# Antibody recognition of a RelE/ParE family toxin

The surface covered by this antibody Fv spanned helices, strands and loops of a bacterial type II toxin-antitoxin RelE/ParE family toxin. It mixed positively charged arginines and lysines with histidines and hydrophobic side chains.

Target: MKVLWHGEARAEANAATAFYNEKQPGLAQRFLDDLEEALRRIRRHPQAYRQMDGEIRKCRVAHFPYGVIYRVRPDFIEVIAVMHLRRSPGYWEQRA

Starting antibody: VH: QITLKESGPTLVKPTQTLTLTCTFSGFSLSTDDVEVSWIRQPPGKALEWLASIENEYQKIYNPSLKSRLTVTKDTSKNQVVLTMTNMDPVDTATYYCAREVDGYFAYWGQGTLVTVSS VL: DIQMTQSPSSLSTSVGDRVTITCRASQDITNMLAWYQQKPGKAPKLLIYDASKLQSGVASRFSGSGSGTDFTFTISSLQPEDVATYFCQQGFLRPYTFGQGTKLEIK

Predicted starting complex, target first:
Amino acid sequence: MKVLWHGEARAEANAATAFYNEKQPGLAQRFLDDLEEALRRIRRHPQAYRQMDGEIRKCRVAHFPYGVIYRVRPDFIEVIAVMHLRRSPGYWEQRA
Amino acid sequence: QITLKESGPTLVKPTQTLTLTCTFSGFSLSTDDVEVSWIRQPPGKALEWLASIENEYQKIYNPSLKSRLTVTKDTSKNQVVLTMTNMDPVDTATYYCAREVDGYFAYWGQGTLVTVSS
Amino acid sequence: DIQMTQSPSSLSTSVGDRVTITCRASQDITNMLAWYQQKPGKAPKLLIYDASKLQSGVASRFSGSGSGTDFTFTISSLQPEDVATYFCQQGFLRPYTFGQGTKLEIK
């Protein structure tokens, strides 16, 4: 099943990567690896992760305080946000 | 009021497998948004985070202990279970379960002392 | 792993005194630090999160400050019930790690 990204979700992933790159060598790559693993888990079990609101779900980026906010469409997975978990939920609702 | 309580053996022999159960009261794990962590404290030493579980597909382990740990969640029993294999006297500690919220732990069980000795 | 180093390891002072405990992280953890109180035979109690935010139900004499690598925990006026061990904990990156603790006693 193909994964399609909202532009703002991709911007959030890029911003998180840049943030971790400034904190420690190698940390950005660890974030990207965990993000890719989260996407693999979502593709393997699209409906297994926590349902937040309606059909919108969250999958944790393992070691990092981030979640992939997504929705399952008939023939693809829609990535709505890459959200820092200390933020209030709902800022991405207009993307849904 | 959310409460957590650890249960399991207090004495384990070296090489045996430890199984600890965390039981929740005042909250239902069936809502599936509660993240639970296991943390231990050897006598006189710092706390050590062991594992966290949100659901069956979202578990994470301390890398130093990953090969020895398994965590599961049974929402029908309102329980989280930790299994730790090949126990050694160095694993003697008080074992806590705690609710994890954004990397912090506001709700803890009372803890259970597990002694590993012949 | 991110190492958390506390100072001092123990402290003995009088009721009413100002108490200061420091915590240093081995790398920048932003403000993602918590302080816990632990009394003998009890579980830790969360006092401060995000370096400076007071947990609900915690007395206002407790406070925290800092960001990056250097953090400070303060009790403005020590009370008898504050005898405990105090720990910092980073919540920035798993595995979460804890300071070794500071044992606080009253003279």
């Amino acid at each position: 099943m193909k994964v399609l990204w909202h532009g703002e979700a991709r911007a959030e992933a890029n911003a998180a990567t840049a943030f971790y790159n400034e904190k420690q060598p190698g940390l950005a790559q660890r974030f990207l690896d965990d993000l890719e693993e989260a996407l693999r888990r979502i593709r393997r079990h699209p409906q297994a992760y926590r349902q937040m609101d309606g059909e919108i779900r969250k999958c944790r980026v393992a070691h990092f305080p981030y979640g992939v906010i997504y929705r399952v469409r008939p023939d693809f997975i829609e990535v709505i946000a890459v959200m820092h978990l200390r933020r209030s939920p709902g800022y991405w609702e207009q993307r849904a | 009021q959310i409460t957590l309580k650890e249960s399991g053996p207090t004495l384990v022999k070296p090489t045996q497998t430890l199984t600890l159960t965390c039981t929740f009261s005042g909250f239902s794990l069936s809502t599936d948004d509660v993240e639970v962590s296991w943390i231990r404290q050897p006598p006189g030493k710092a706390l050590e985070w062991l594992a966290s579980i949100e659901n069956e597909y979202q578990k994470i382990y301390n890398p130093s202990l990953k090969s020895r740990l398994t965590v599961t969640k049974d929402t029908s029993k309102n329980q989280v279970v930790l299994t730790m294999t090949n126990m050694d006297p160095v694993d003697t500690a008080t074992y806590y379960c705690a609710r994890e919220v954004d990397g912090y732990f506001a709700y803890w069980g009372q803890g259970t002392l597990v002694t590993v000795s012949s | 792993d991110i190492q958390m180093t506390q100072s001092p390891s123990s402290l003995s002072t009088s009721v009413g005194d100002r108490v200061t405990i420091t915590c240093r992280a081995s790398q920048d953890i932003t403000n993602m630090l918590a302080w816990y109180q632990q009394k003998p035979g009890k579980a830790p109690k969360l006092l401060i999160y995000d370096a400076s935010k007071l947990q609900s139900g915690v007395a206002s004499r407790f406070s925290g400050s800092g960001s990056g690598t250097d953090f400070t925990f303060t009790i403005s006026s020590l009370q008898p019930e504050d005898v405990a061990t105090y720990f910092c904990q980073q919540g920035f990156l798993r595995p979460y790690t804890f300071g070794q603790g500071t044992k606080l006693e009253i003279k």

All structures and effects here were predicted by a structural model and, though plausible, were not checked experimentally. Numbering runs sequentially along each chain. Antibody residues are marked heavy or light, and unmarked residues belong to the toxin.

## Variant 1

Heavy Q58L + Y104W increased predicted affinity over the starting antibody. Heavy Leu58 still lay against Arg60 but gave up glutamine's hydrogen bond to its backbone. Heavy Trp104 packed against Arg86, which tyrosine had only grazed, so the broader ring may have supported the arginine better. Both mutations entered the working design.

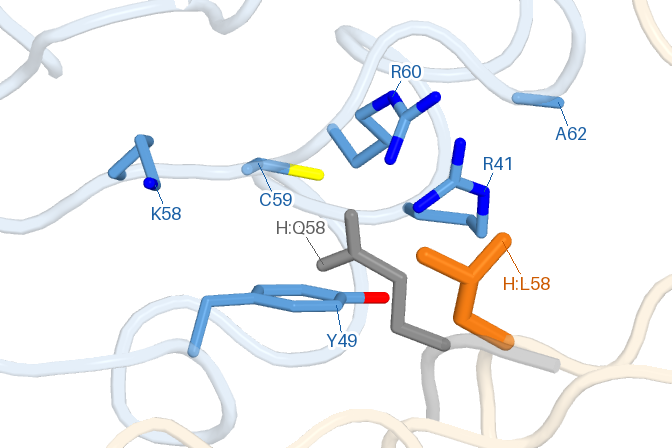
Heavy Q58L near Arg60 and Ala62, with the old side chain gray, the new one orange and toxin residues blue. In every panel, a dashed line is a polar contact in that particular model; the text follows the consensus of the predictions, so the two can differ.

## Variant 2

Predicted affinity decreased sharply with heavy N55W + Y57V + L58W + light R94Y. The complex could not be modelled reliably. Heavy Tyr57 had covered His45, Ala48 and Tyr49, and light Arg94 had hydrogen-bonded to the backbone of Ala62 and His63. Disturbing either patch could have contributed.

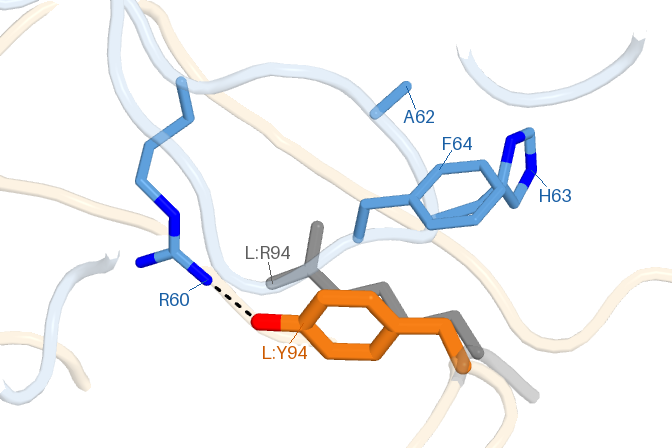
Light R94Y near Arg60, Ala62 and His63.

## Variant 3

Heavy D102H + light D50W decreased predicted affinity. Heavy His102 stayed against Leu85, with a hydrogen bond there replacing one to Arg86. Light Trp50 rested on Arg86 where aspartate had formed a salt bridge. Removing acids near this arginine probably cost more than packing returned.

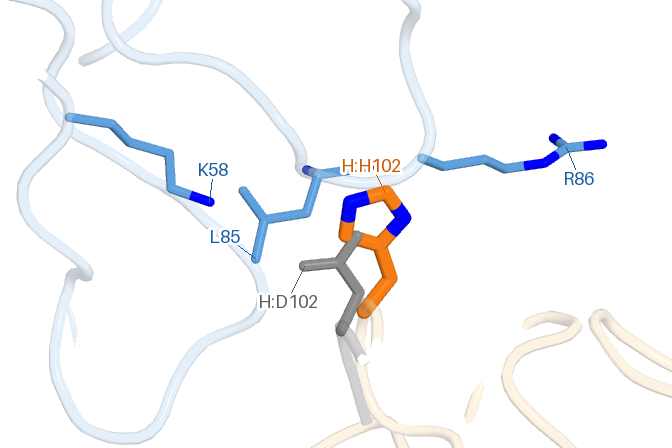
Heavy D102H near Leu85 and Arg86.

## Variant 4

Heavy D33K + Y57L + D102K + light R94Y brought a large decrease in predicted affinity, and the binding geometry was uncertain. Heavy Asp33 had paired with Arg50, and heavy Asp102 had sat beside Leu85 and Arg86. Lysines there may have been repelled by the basic surface.

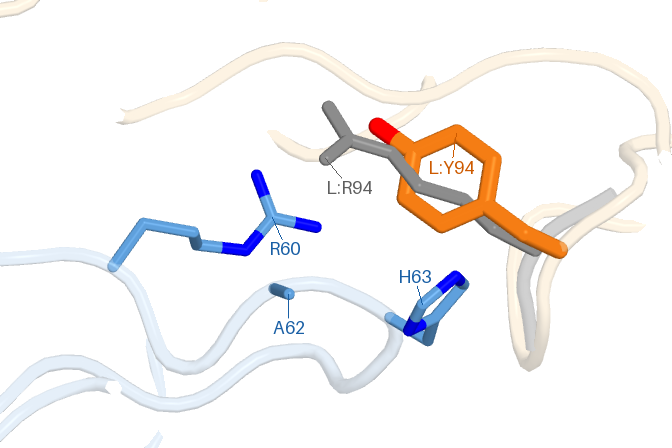
Light R94Y laid onto the earlier design's pose, near Arg60, Ala62 and His63.

## Variant 5

With heavy E35H + L58E + D102V + light D28W, predicted affinity decreased steeply. Heavy His35 lost the salt bridge to Arg60, and light Trp28 traded the one to Lys23 for packing alone. Heavy Glu58 hydrogen-bonded to the Arg60 backbone and heavy Val102 touched Leu85 and Arg86, apparently without making up for the lost charge pairs.

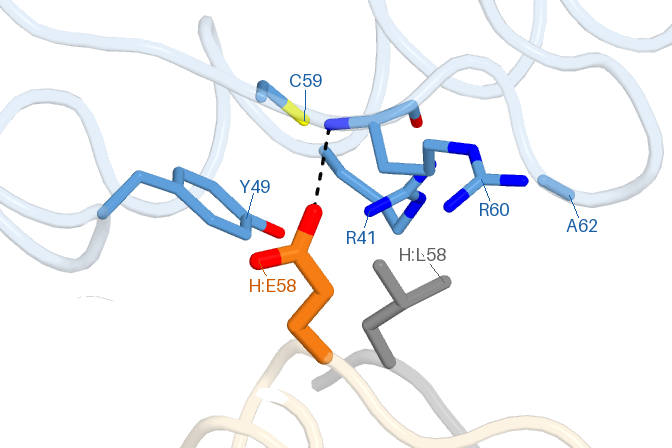
Heavy L58E near Tyr49 and Arg60.

## Variant 6

Heavy E54N + light M32E decreased predicted affinity. Light Glu32 exchanged methionine's packing on Pro65 and His84 for a salt bridge to Arg86. Heavy position 54 remained peripheral, while heavy Tyr57 lost contact with Tyr49. These mixed changes did not clearly explain the result.

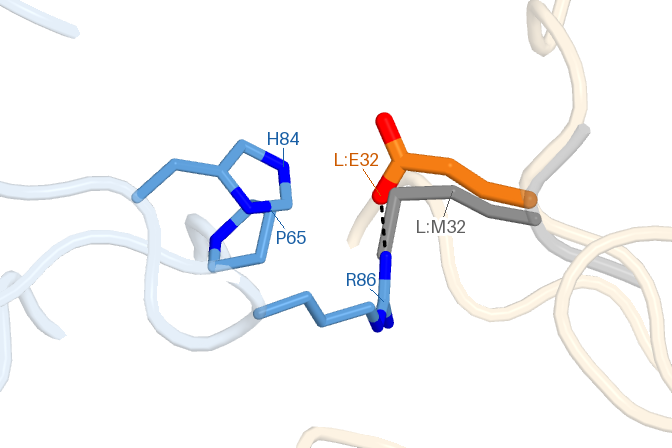
Light M32E near Pro65, His84 and Arg86.

## Variant 7

Predicted affinity decreased with heavy W104N + light R94K. The small heavy Asn104 hardly reached Arg86, consistent with a large ring being useful there. Light Lys94 kept the backbone hydrogen bond with His63 but lost arginine's bond to Ala62, and it remained near the like-charged Arg60.

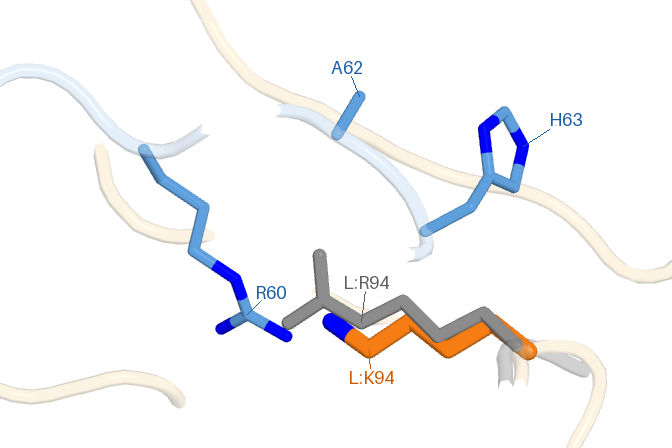
Light R94K near Arg60, Ala62 and His63.

## Variant 8

Heavy I60S + W104S + light F92L + R94A greatly decreased predicted affinity, and no dependable arrangement emerged. Every mutation shrank a side chain, probably removing cover from Ala62, His63, Arg86 and the aromatic patch of Phe19 and Tyr20.

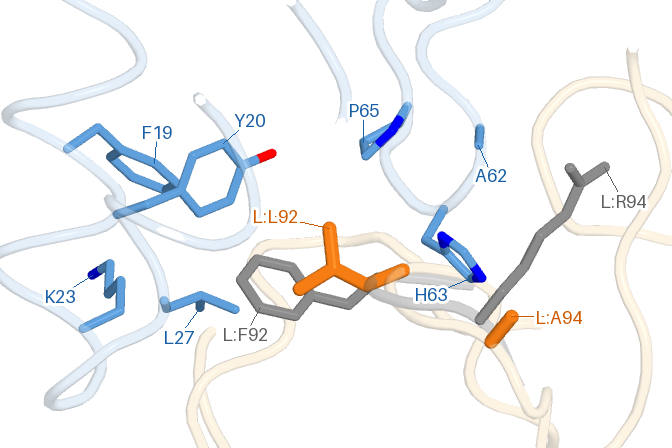
Light F92L + R94A laid onto the earlier design's pose, near Phe19, Tyr20 and His63.

## Variant 9

Heavy Y57T + D102S led to a decrease in predicted affinity. Heavy Thr57 touched His45 and hydrogen-bonded to Tyr49 but no longer covered Ala48. Heavy Ser102 made only glancing contact with Leu85 and Arg86. The smaller side chains seemed to fill both sites less well.

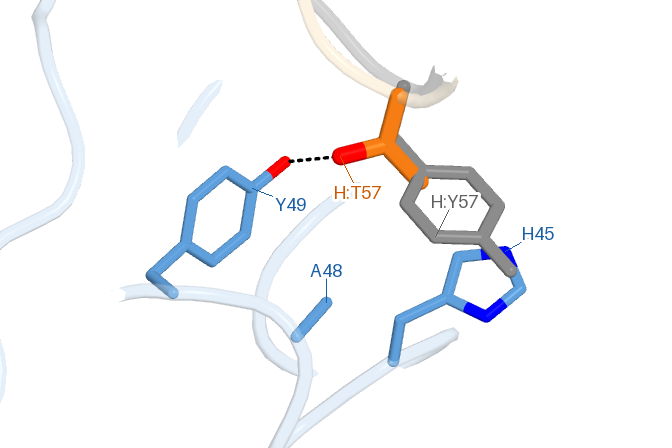
Heavy Y57T near His45, Ala48 and Tyr49.

## Variant 10

For heavy E54K + light D50I, predicted affinity decreased sharply, and the antibody could not be placed with confidence. Light Ile50 could not retain aspartate's salt bridge to Arg86. Heavy Lys54 likely brought positive charge close to Arg50, Lys58 and Arg60.

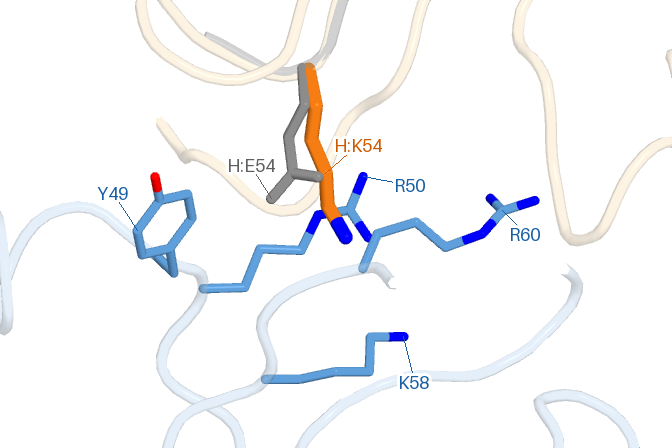
Heavy E54K laid onto the earlier design's pose, near Arg50, Lys58 and Arg60.

## Variant 11

Light M32E + R94K increased predicted affinity. Light Glu32 hydrogen-bonded to His84 and replaced light Asp50 as the salt-bridge partner of Arg86. Light Lys94 held His63 without crowding Arg60, which now paired with heavy Glu54. Each mutation had appeared with another partner in a less favorable variant, so context seemed to matter. Both joined the working design.

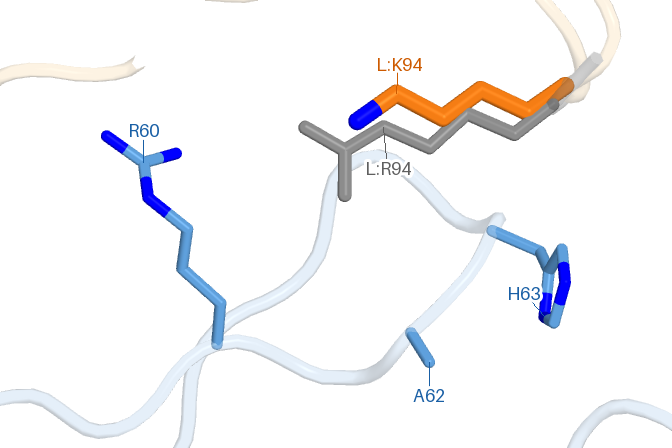
Light R94K beside Arg60, Ala62 and His63.

## Variant 12

Heavy D32Y + light D28W produced a large decrease in predicted affinity. Heavy position 32 stayed at the fringe. Light Trp28 touched Lys23 but, as in variant 5, could not pair with its charge. Heavy Glu54 also lost its bridge to Arg60, suggesting poorer charge matching across the site.

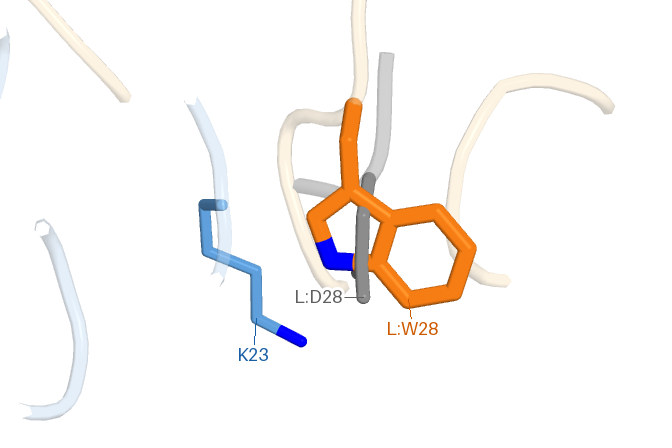
Light D28W near Lys23.

## Variant 13

With heavy E54N + N55D + I60V + light N31D, predicted affinity increased. Heavy Asp55 settled against Tyr49, heavy Val60 kept His63 but released Ala62, and heavy Leu58 reached Arg41. Heavy Asn54 stayed on Arg60 without a salt bridge. Light Asp31 made no lasting contact, though its charge may have helped from a distance. No single cause stood out, and all four mutations were carried forward.

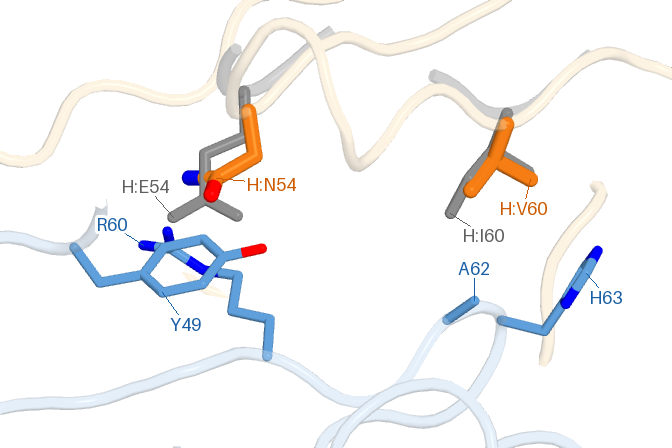
Heavy I60V + E54N near Tyr49, Arg60, Ala62 and His63.

## Variant 14

Heavy D33E + N54I + D102E + light E32Q decreased predicted affinity. Heavy Glu33 lost aspartate's salt bridges to Lys58 and Arg60, and heavy Glu102 left Leu85, suggesting that length mattered as well as charge. Light Gln32 held Arg86 by a hydrogen bond instead of a salt bridge, while heavy Ile54 still touched Arg60.

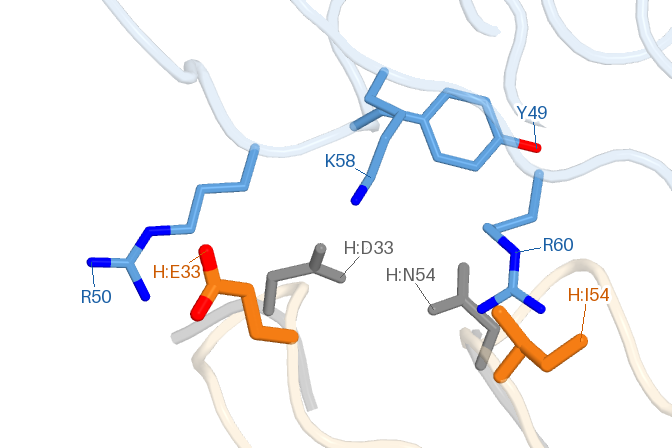
Heavy D33E + N54I near Lys58 and Arg60.

## Variant 15

After heavy D33N + E35D, predicted affinity decreased greatly. Heavy Asp35 still paired with Arg60, but neutral heavy Asn33 exchanged its salt bridges for contact with Gln51 and a hydrogen bond to the Lys58 backbone. The lost charge was the likelier cause, although it was not tested alone.

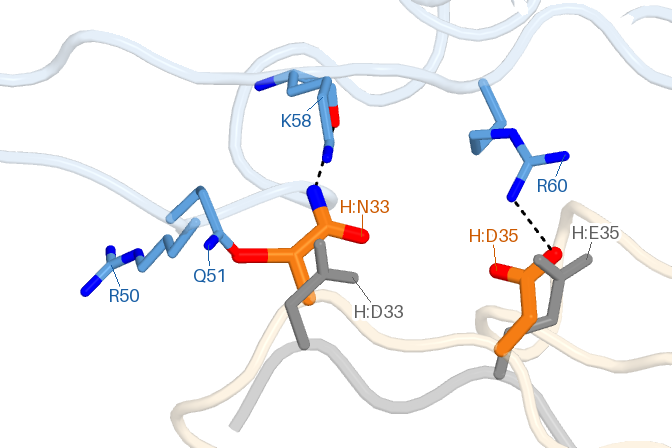
Heavy D33N + E35D near Gln51, Lys58 and Arg60.

## Variant 16

Heavy N54D + Y57F + light D28Y + G91Y strongly decreased predicted affinity. Heavy Asp54 stayed on Arg60, but heavy Phe57, lacking tyrosine's hydroxyl, lost the hydrogen bond to His45 and the surrounding packing. Light Tyr28 gave up the Lys23 salt bridge. Light Tyr91 lost glycine's backbone bond to Arg86, and heavy Asp102 and heavy Trp104 also left that arginine, perhaps through crowding.

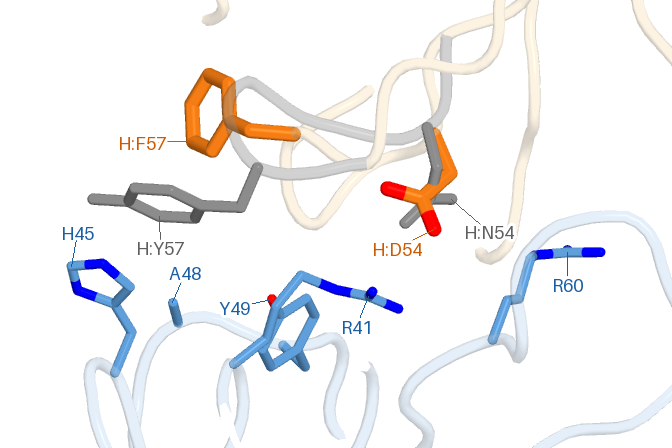
Heavy Y57F + N54D near Arg41, His45, Ala48 and Arg60.

## What the predictions favored

Variant 13 was the best design, with a large increase in predicted affinity over the start. It carried heavy E54N + N55D + Q58L + I60V + Y104W and light N31D + M32E + R94K.

Final antibody: VH: QITLKESGPTLVKPTQTLTLTCTFSGFSLSTDDVEVSWIRQPPGKALEWLASINDEYLKVYNPSLKSRLTVTKDTSKNQVVLTMTNMDPVDTATYYCAREVDGWFAYWGQGTLVTVSS VL: DIQMTQSPSSLSTSVGDRVTITCRASQDITDELAWYQQKPGKAPKLLIYDASKLQSGVASRFSGSGSGTDFTFTISSLQPEDVATYFCQQGFLKPYTFGQGTKLEIK

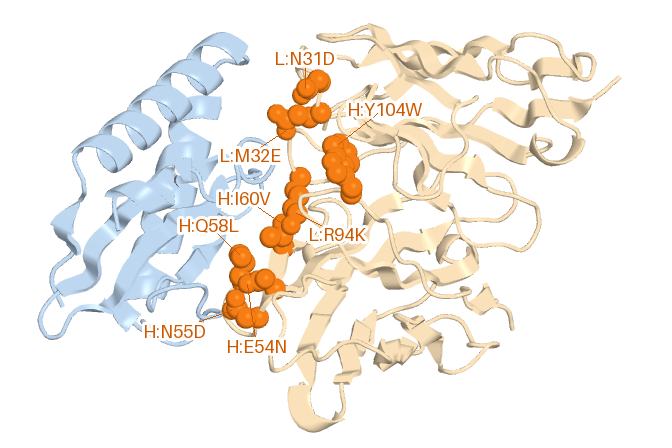
The final complex, with the toxin pale blue, the antibody pale orange and the mutated side chains as orange spheres.

Because mutations always came in groups, preferences at single positions remained inferences. Above all, the predictions favored acids facing the toxin's basic residues: heavy Asp33 at Lys58 and Arg60, heavy Glu35 at Arg60, light Asp28 at Lys23, and light Glu32 at Arg86, the last in combination with light Lys94.

Around these, they favored aromatic cover from heavy Tyr57 at His45, heavy Trp104 at Arg86 and light Phe92 at Phe19 and Tyr20. Heavy Leu58, heavy Val60 and light Leu93 supplied aliphatic packing around Arg60 and His63, while heavy Asp102, light Gly91 and light Lys94 contributed backbone hydrogen bonds.

The predictions disfavored variants that turned interface acids into lysines, traded salt bridges for bulky rings, shrank the aromatic contacts or enlarged light Gly91.